Side-chain changes in a minibinder against a Hymenobacter HEAT repeat protein

The target, a HEAT repeat domain-containing protein from Hymenobacter, or possibly one domain of it: MTPLPAKAIFSALPQYSALPLEELVNGLQHASPQVRAQALAALGSLPSATTLAPMVAAITNAQNRQTPWFGFITVSWVGIVALVETGEAQAQQAAREIISKWDTDERNHLLSWLKDFPAYAQALAA

The starting binder, 65 residues long: DDDVRLLEEYFEEMRRRGIRSYEEFARAFRSFQARYNRGDADITPADFDFVIRFLAFMLRRALAQ

Structure prediction before any mutation:
Amino acid sequence: MTPLPAKAIFSALPQYSALPLEELVNGLQHASPQVRAQALAALGSLPSATTLAPMVAAITNAQNRQTPWFGFITVSWVGIVALVETGEAQAQQAAREIISKWDTDERNHLLSWLKDFPAYAQALAA
Amino acid sequence: DDDVRLLEEYFEEMRRRGIRSYEEFARAFRSFQARYNRGDADITPADFDFVIRFLAFMLRRALAQ
Repeated sequence: MTPLPAKAIFSALPQYSALPLEELVNGLQHASPQVRAQALAALGSLPSATTLAPMVAAITNAQNRQTPWFGFITVSWVGIVALVETGEAQAQQAAREIISKWDTDERNHLLSWLKDFPAYAQALAA
Repeated sequence: DDDVRLLEEYFEEMRRRGIRSYEEFARAFRSFQARYNRGDADITPADFDFVIRFLAFMLRRALAQ
């Protein structure tokens, strides 16, 4: 078995990371869930003081909560992962507050998926 | 393609280790790949690359436990 790469890190593609904040925020309104997910990933790599409000708005948007980006993973779930990946207490608390308002089935589905990823499960349970 | 083959090696290693989430990821990837191969107009090569990066990231975290 070939050793697994040590450097796979969740991040937006370079062309999204180079966009100014205004363009990333505009991307959250794009018709394509691929663009919206990439915008969320890119915003998560910037300081949360400037990005948290637009990320929260996109994550709580009903369309993003219901739109599969990849298989069972919705656009909103990409945003939750991005908030936890900031490593900032304020962003992680916002993620916990968002999912606490979801109905039980939606919240349990997310947490069931994340149980195999302890860093996220721990951050979201607190 | 080589990236797809590497990702399939990750899925097999998850199966060997009994990591249950591989079934959902493998189904999701095969469905997404089929859409991409059919020329679904809303999936660009860059979009496909982003999915591969996400999967590699998530699978690596699952395999690190």

The binder starts with helices 2 and 3 against a largely nonpolar site. It includes target Trp69, Phe70, Phe72 and Phe117 in loops and Trp113 and Tyr120 in helices, alongside acidic Glu85 and Asp116. All structures and binding effects described here come from computation rather than measurement. Each mutant changes the binder and is compared with the running best, initially the starting design.

What do V51I and M58I, both in helix 3, do?

Prediction: The mutant ranks worse. Binder Val51 originally rests on target Trp69 and Phe70, and Met58 on target Trp113, Phe117 and Tyr120. Bulkier or more rigid side chains may fit these rings poorly, but the mutant has no reliable modelled placement to check.

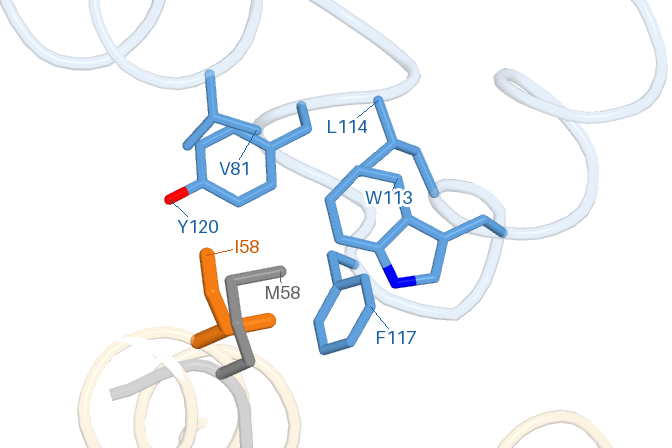
M58I near target Trp113, Phe117 and Tyr120, with the old side chain gray, the new one orange and target residues blue. Each close-up shows one of several predicted models, with close polar atoms joined by dashes; the text goes by what most predictions agree on, which may be fewer bonds.

How does E24Q in helix 2 fare with L63V in helix 3?

Prediction: It ranks about the same and is not kept. Binder Gln24 lies against target Phe72 just as Glu24 does, suggesting that this contact needs no charge. Position 63 makes no lasting contact either way.

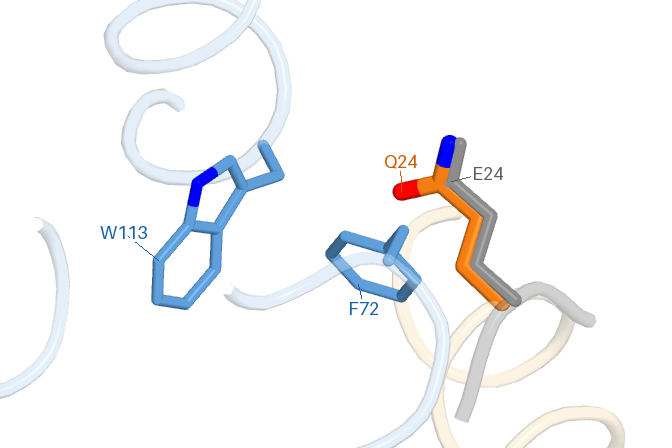
E24Q beside target Phe72 and Trp113.

What follows from F32M in helix 2 with A46D and R60E in helix 3?

Prediction: The ranking is essentially level, and the running best stays. Binder Met32 keeps target Phe70 but loses Gln34. Asp46 replaces a faint touch on target Gln38 with packing on Leu13 and a hydrogen bond to Gln15. Position 60 moves from target Ala6 to Pro5 and Ala8. Gains and losses may cancel.

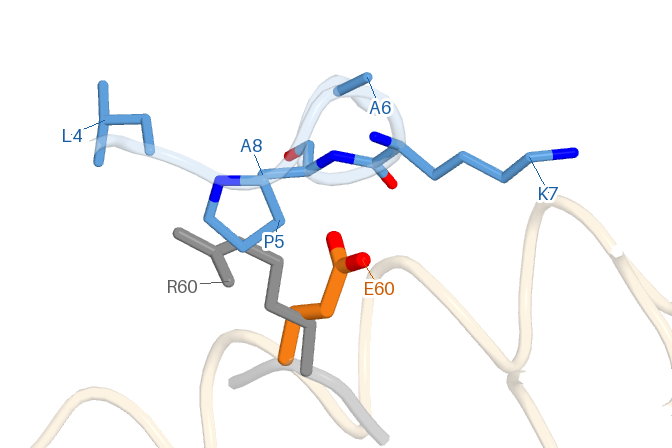
R60E beside target Pro5, Ala6 and Ala8.

What is the effect of R20H in helix 2 and F54M in helix 3?

Prediction: The pair is computed to be unfavorable. Binder Arg20 has no stable contact, whereas Phe54 sits against target Phe10 and Trp69. Losing that ring is the likelier cause, though the mutant's placement is too uncertain to tell.

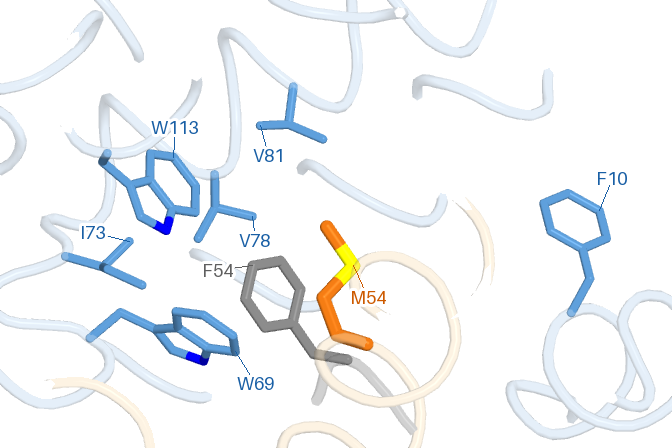
F54M among target Phe10, Trp69, Val78 and Val81.

How do S21F in helix 2 and D47A in helix 3 compare?

Prediction: This mutant ranks better and becomes the running best. Binder Ser21 gives up a hydrogen bond to target Asp116, and Phe21 instead lies against target Phe72 and Trp113. Ala47 meets target Gln34 as Asp47 does. Burying more aromatic surface plausibly helps, although removing a charge could also contribute.

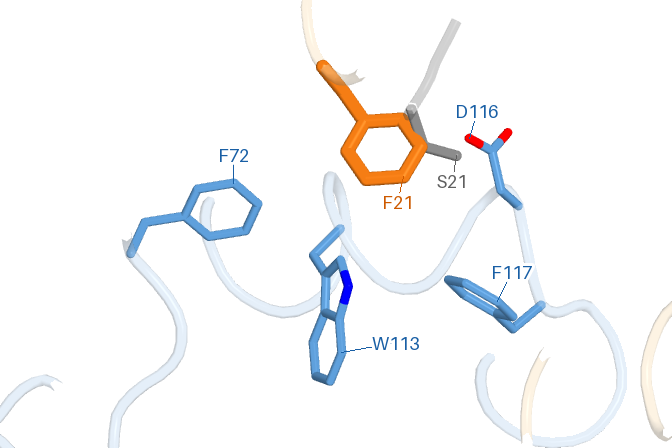
S21F with target Phe72, Trp113 and Asp116.

What happens with F25Y in helix 2 and A46D in helix 3?

Prediction: The result ranks far better, and both changes are carried forward. Binder Phe25 contacts target Phe70, Phe72 and Ile73; Tyr25 retains Phe72 and hydrogen-bonds to target Trp113. Position 46 only grazes target Gln15 and Gln38, before and after, while binder Asp42 gains a hydrogen bond to target Ser32. Tyrosine, offering both a ring and a hydroxyl, seems the main contributor, but it is not tested alone.

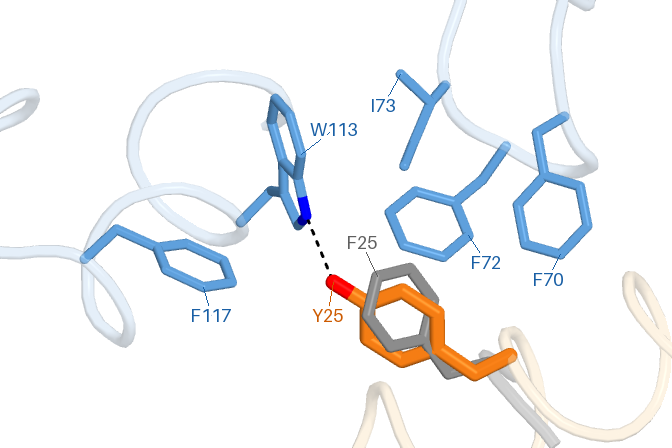
F25Y among target Phe70, Phe72, Ile73 and Trp113.

Where do R30A in helix 2 and D49G and F57T in helix 3 leave the design?

Prediction: It ranks better, making this the running best. Binder position 30 stays clear of the target, and Gly49 newly brushes target Leu13 and Pro14. Phe57 packs on target Ile9 and Glu85, while Thr57 only skims Tyr16, Glu85 and Tyr120.

The binder also repositions. Its Phe32 and Ala47 leave target Gln34, and its Phe50 leaves target Leu13, but helix 1 gains contacts: binder Asp3, Val4 and Glu8 meet target Leu13, Phe10 and Leu4, respectively. Smaller side chains may make room for this arrangement, though no single change can be credited.

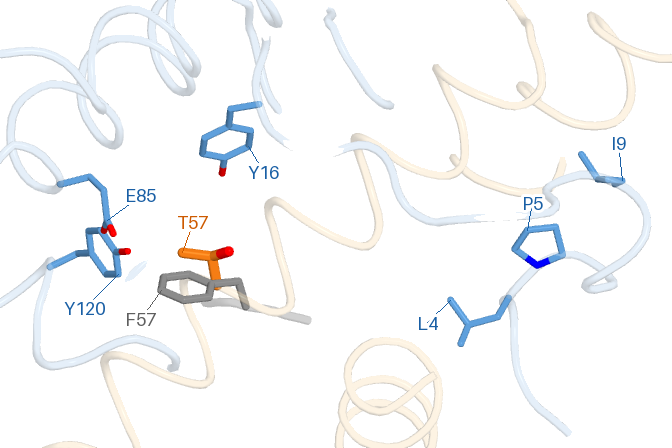
F57T with target Ile9, Tyr16, Glu85 and Tyr120.

How do T44D, in the loop before helix 3, and V51I perform?

Prediction: They are computed to be strongly unfavorable. Binder position 44 makes no persistent contact, and Ile51 touches target Trp69 and Phe70 just as valine does. Yet the binder shifts, and its Asp3, Val4 and Glu8 lose their partners. The extra methylene may crowd the rings, but the local contacts do not explain the decline.

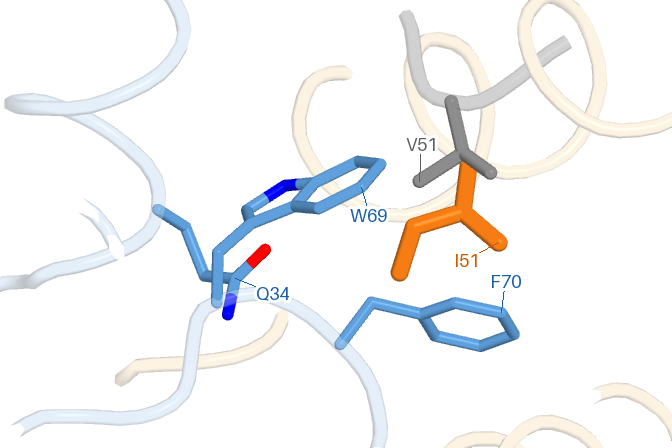
V51I beside target Trp69 and Phe70.

What comes of R15E in helix 1 with R60E and A62L in helix 3?

Prediction: The combination ranks far worse. Binder position 15 loses a light touch on target Met1, and position 60 remains unengaged. Where Ala62 meets target Pro118, Leu62 meets Asp116 and Phe117, and the binder moves, shedding helix 1 contacts. Leucine's bulk may be responsible, or the charge reversals.

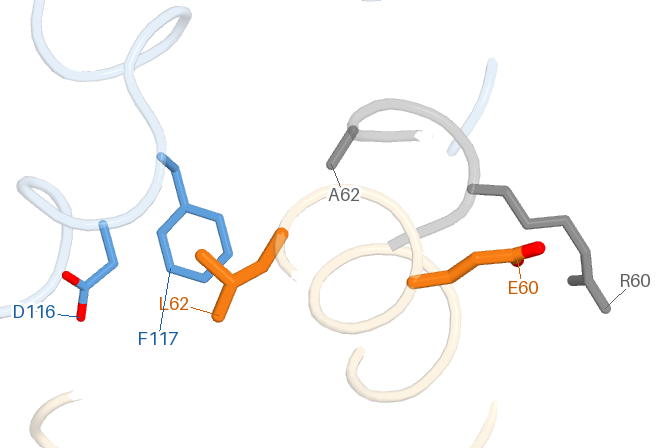
A62L and R60E, with target Asp116 and Phe117 and the old binder overlaid on the new pose.

How does Y22G in helix 2 fare with G49A and L59A in helix 3?

Prediction: Far worse is how this mutant ranks. Binder Tyr22 hydrogen-bonds to the backbone of target Met1 and packs on Pro3; glycine does neither. Ala49 gains firmer contact with target Leu13, but Ala59 scarcely reaches target Phe117, which Leu59 packs against. Removing these large side chains probably loosens the fit, and helix 1 contacts are lost as the binder shifts.

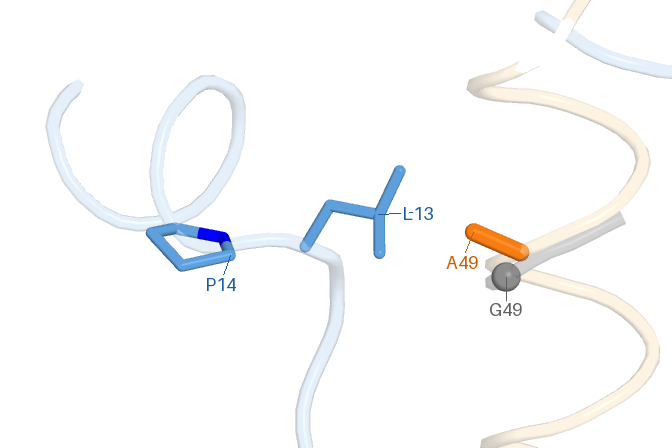
G49A next to target Leu13 and Pro14.

What does Y36H in helix 2 do alongside A62L?

Prediction: The mutant ranks worse. Neither residue at binder position 36 holds a target contact. Leu62 again trades target Pro118 for Asp116 and Phe117, and helix 1 again loses contacts in a shifted pose. The repetition suggests that position 62 suits a small residue.

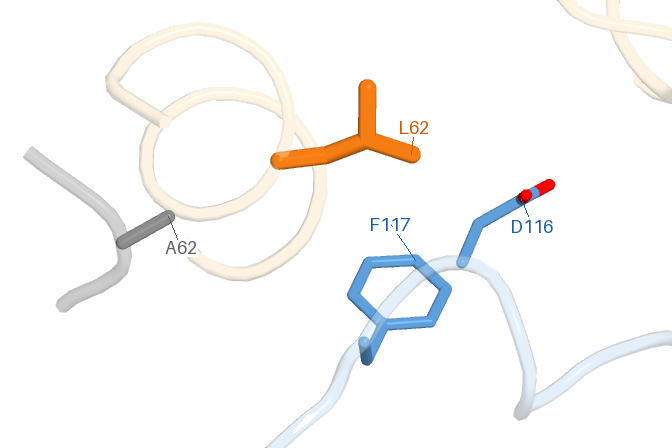
A62L near target Asp116 and Phe117, with the old binder overlaid on the new pose.

What about E13A in helix 1, combined with F32M and T44D?

Prediction: These changes are computed to be unfavorable. Binder positions 13 and 44 stay off the target, and Met32 preserves the contact with target Phe70. Nevertheless, the binder moves and its Asp3, Glu8 and Phe11 lose contacts. F32M also appears in an earlier neutral mutant, and the changed residues' contacts leave this result unexplained.

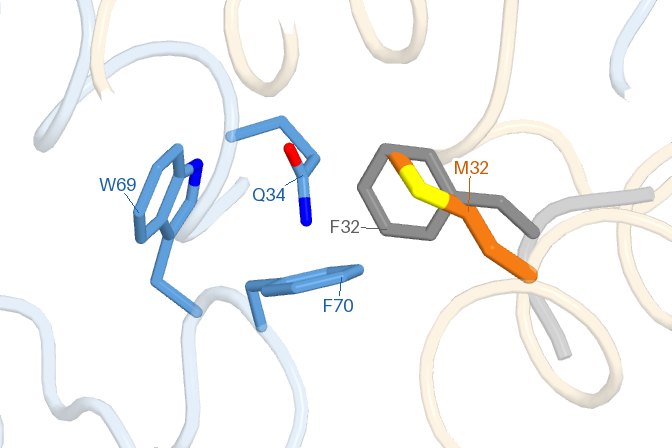
F32M with target Gln34, Trp69 and Phe70.

How does F11L in helix 1 combine with V51I?

Prediction: Together they rank far worse. Binder Phe11 covers target Pro3 and Leu4, whereas the smaller Leu11 holds neither. Ile51 keeps target Trp69 and Phe70, but the pose shifts and binder Phe29 also leaves target Pro3. The ring at 11 may secure the target's N-terminus, although V51I could share the blame.

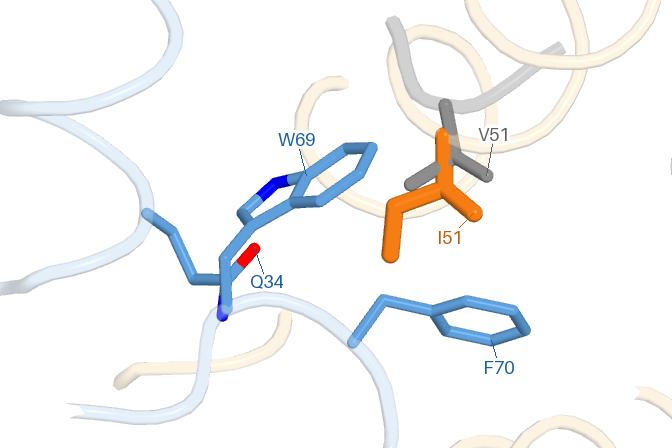
V51I with target Gln34, Trp69 and Phe70.

What is the outcome of pairing M58I with R60E?

Prediction: The pairing is computed to be strongly unfavorable. Binder Met58 reaches target Val81, Trp113, Phe117 and Tyr120; Ile58 keeps only the latter two. Position 60 remains out of contact. The shifted binder gains a salt bridge from its Arg20 to target Asp116 but loses helix 1 contacts. Methionine's flexible, unbranched chain probably fills this pocket better.

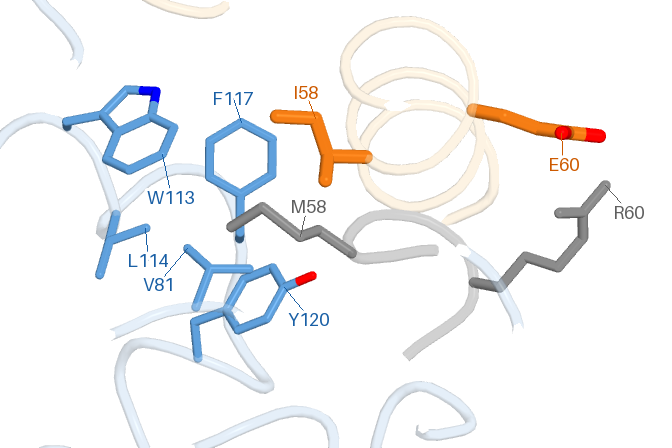
M58I and R60E, with target Val81, Trp113, Phe117 and Tyr120.

How do Q33F in helix 2, D42T in the following loop and M58Y fare?

Prediction: They rank far worse. Binder position 33 loses faint contacts with target Pro5 and Ile9, and Thr42 forfeits the hydrogen bond to target Ser32, merely grazing Gln34. Tyr58 hydrogen-bonds to the backbone of target Trp113 and keeps Phe117, but loses Val81 and Tyr120. The rigid ring may fit poorly, and helix 1 contacts disappear as the binder moves.

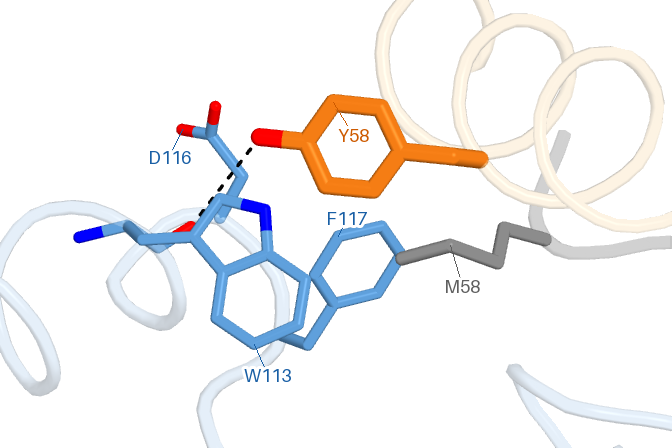
M58Y near target Trp113, Asp116 and Phe117, with the old binder overlaid on the new pose.

What results from F11L with R53L and M58K in helix 3?

Prediction: This set is computed to be highly unfavorable. Binder Leu11 again misses target Pro3 and Leu4. Arg53 packs on target Leu13 and Tyr16 and hydrogen-bonds to the Pro14 backbone, while Leu53 just brushes Leu13. Lys58 forms a salt bridge with target Glu85 but loses Val81 and Trp113. The binder shifts, and the new charge pair apparently cannot offset the lost packing.

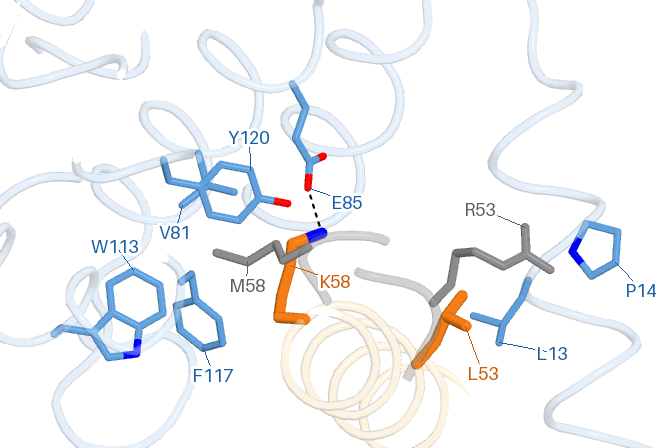
M58K and R53L, with target Leu13, Pro14, Val81, Glu85 and Trp113.

What happens with F21V in helix 2, F54V in helix 3 and Q65R at the C-terminus?

Prediction: The mutant ranks far worse. Binder Phe21 contacts target Phe72, His109, Ser112 and Trp113, but Val21 only skims Asp116. Val54 keeps target Trp69 and gains Phe10, losing Val78 and Val81. Position 65 exchanges target Ala119 for packing on Asp116 and a hydrogen bond to its backbone. Helix 1 again loses contacts. Valine is probably too small to replace these rings.

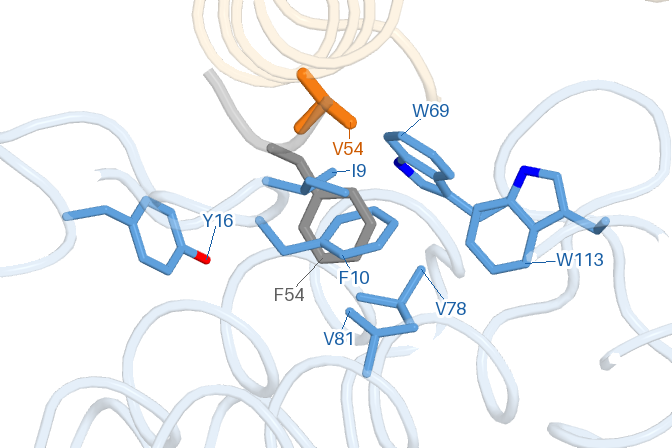
F54V among target Phe10, Trp69, Val78 and Val81.

The best design overall carries S21F, F25Y, R30A, A46D, D47A, D49G and F57T. It ranks far better than the start in predicted binding, and its interface is modelled with confidence.

Its sequence: DDDVRLLEEYFEEMRRRGIRFYEEYARAFASFQARYNRGDADITPDAFGFVIRFLATMLRRALAQ

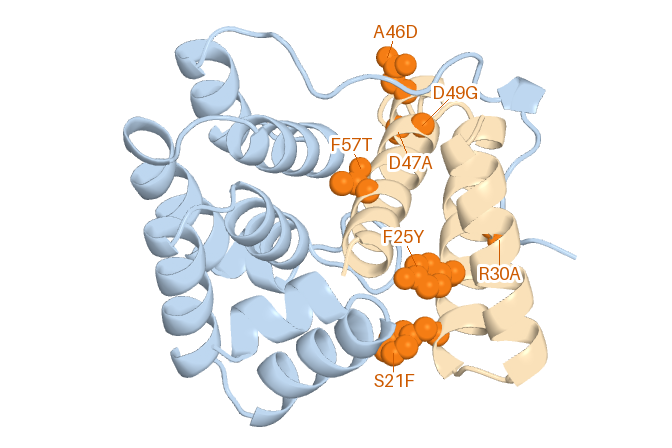
The final complex, with the target pale blue, the binder pale orange and side chains that differ from the start as orange spheres.

The predictions favor broad nonpolar coverage of this target, though every inference rests on combined changes. In binder helix 2, they favor aromatic Phe21 against target Phe72 and Trp113, and Tyr25 hydrogen-bonding to that tryptophan. In helix 3, the preferred core has Phe50 and compact Val51 on target Trp69, Phe54 reaching target Val78 and Val81, and flexible Met58 between target Val81, Trp113, Phe117 and Tyr120. Small residues at binder positions 49, 57 and 62 accompany a pose in which helix 1 also engages, with binder Phe11 and Tyr22 holding the target's N-terminus. Polar support comes from binder Asp42 to target Ser32, Arg53 to the target Pro14 backbone, and Arg61 to target Glu85.

The predictions weigh against shrinking the rings at binder positions 11, 21, 22 and 54, enlarging Val51 or Ala62, and replacing Met58 with a branched, aromatic or charged residue. They also disfavor giving up nonpolar packing and the helix 1 contacts for a new hydrogen bond or salt bridge.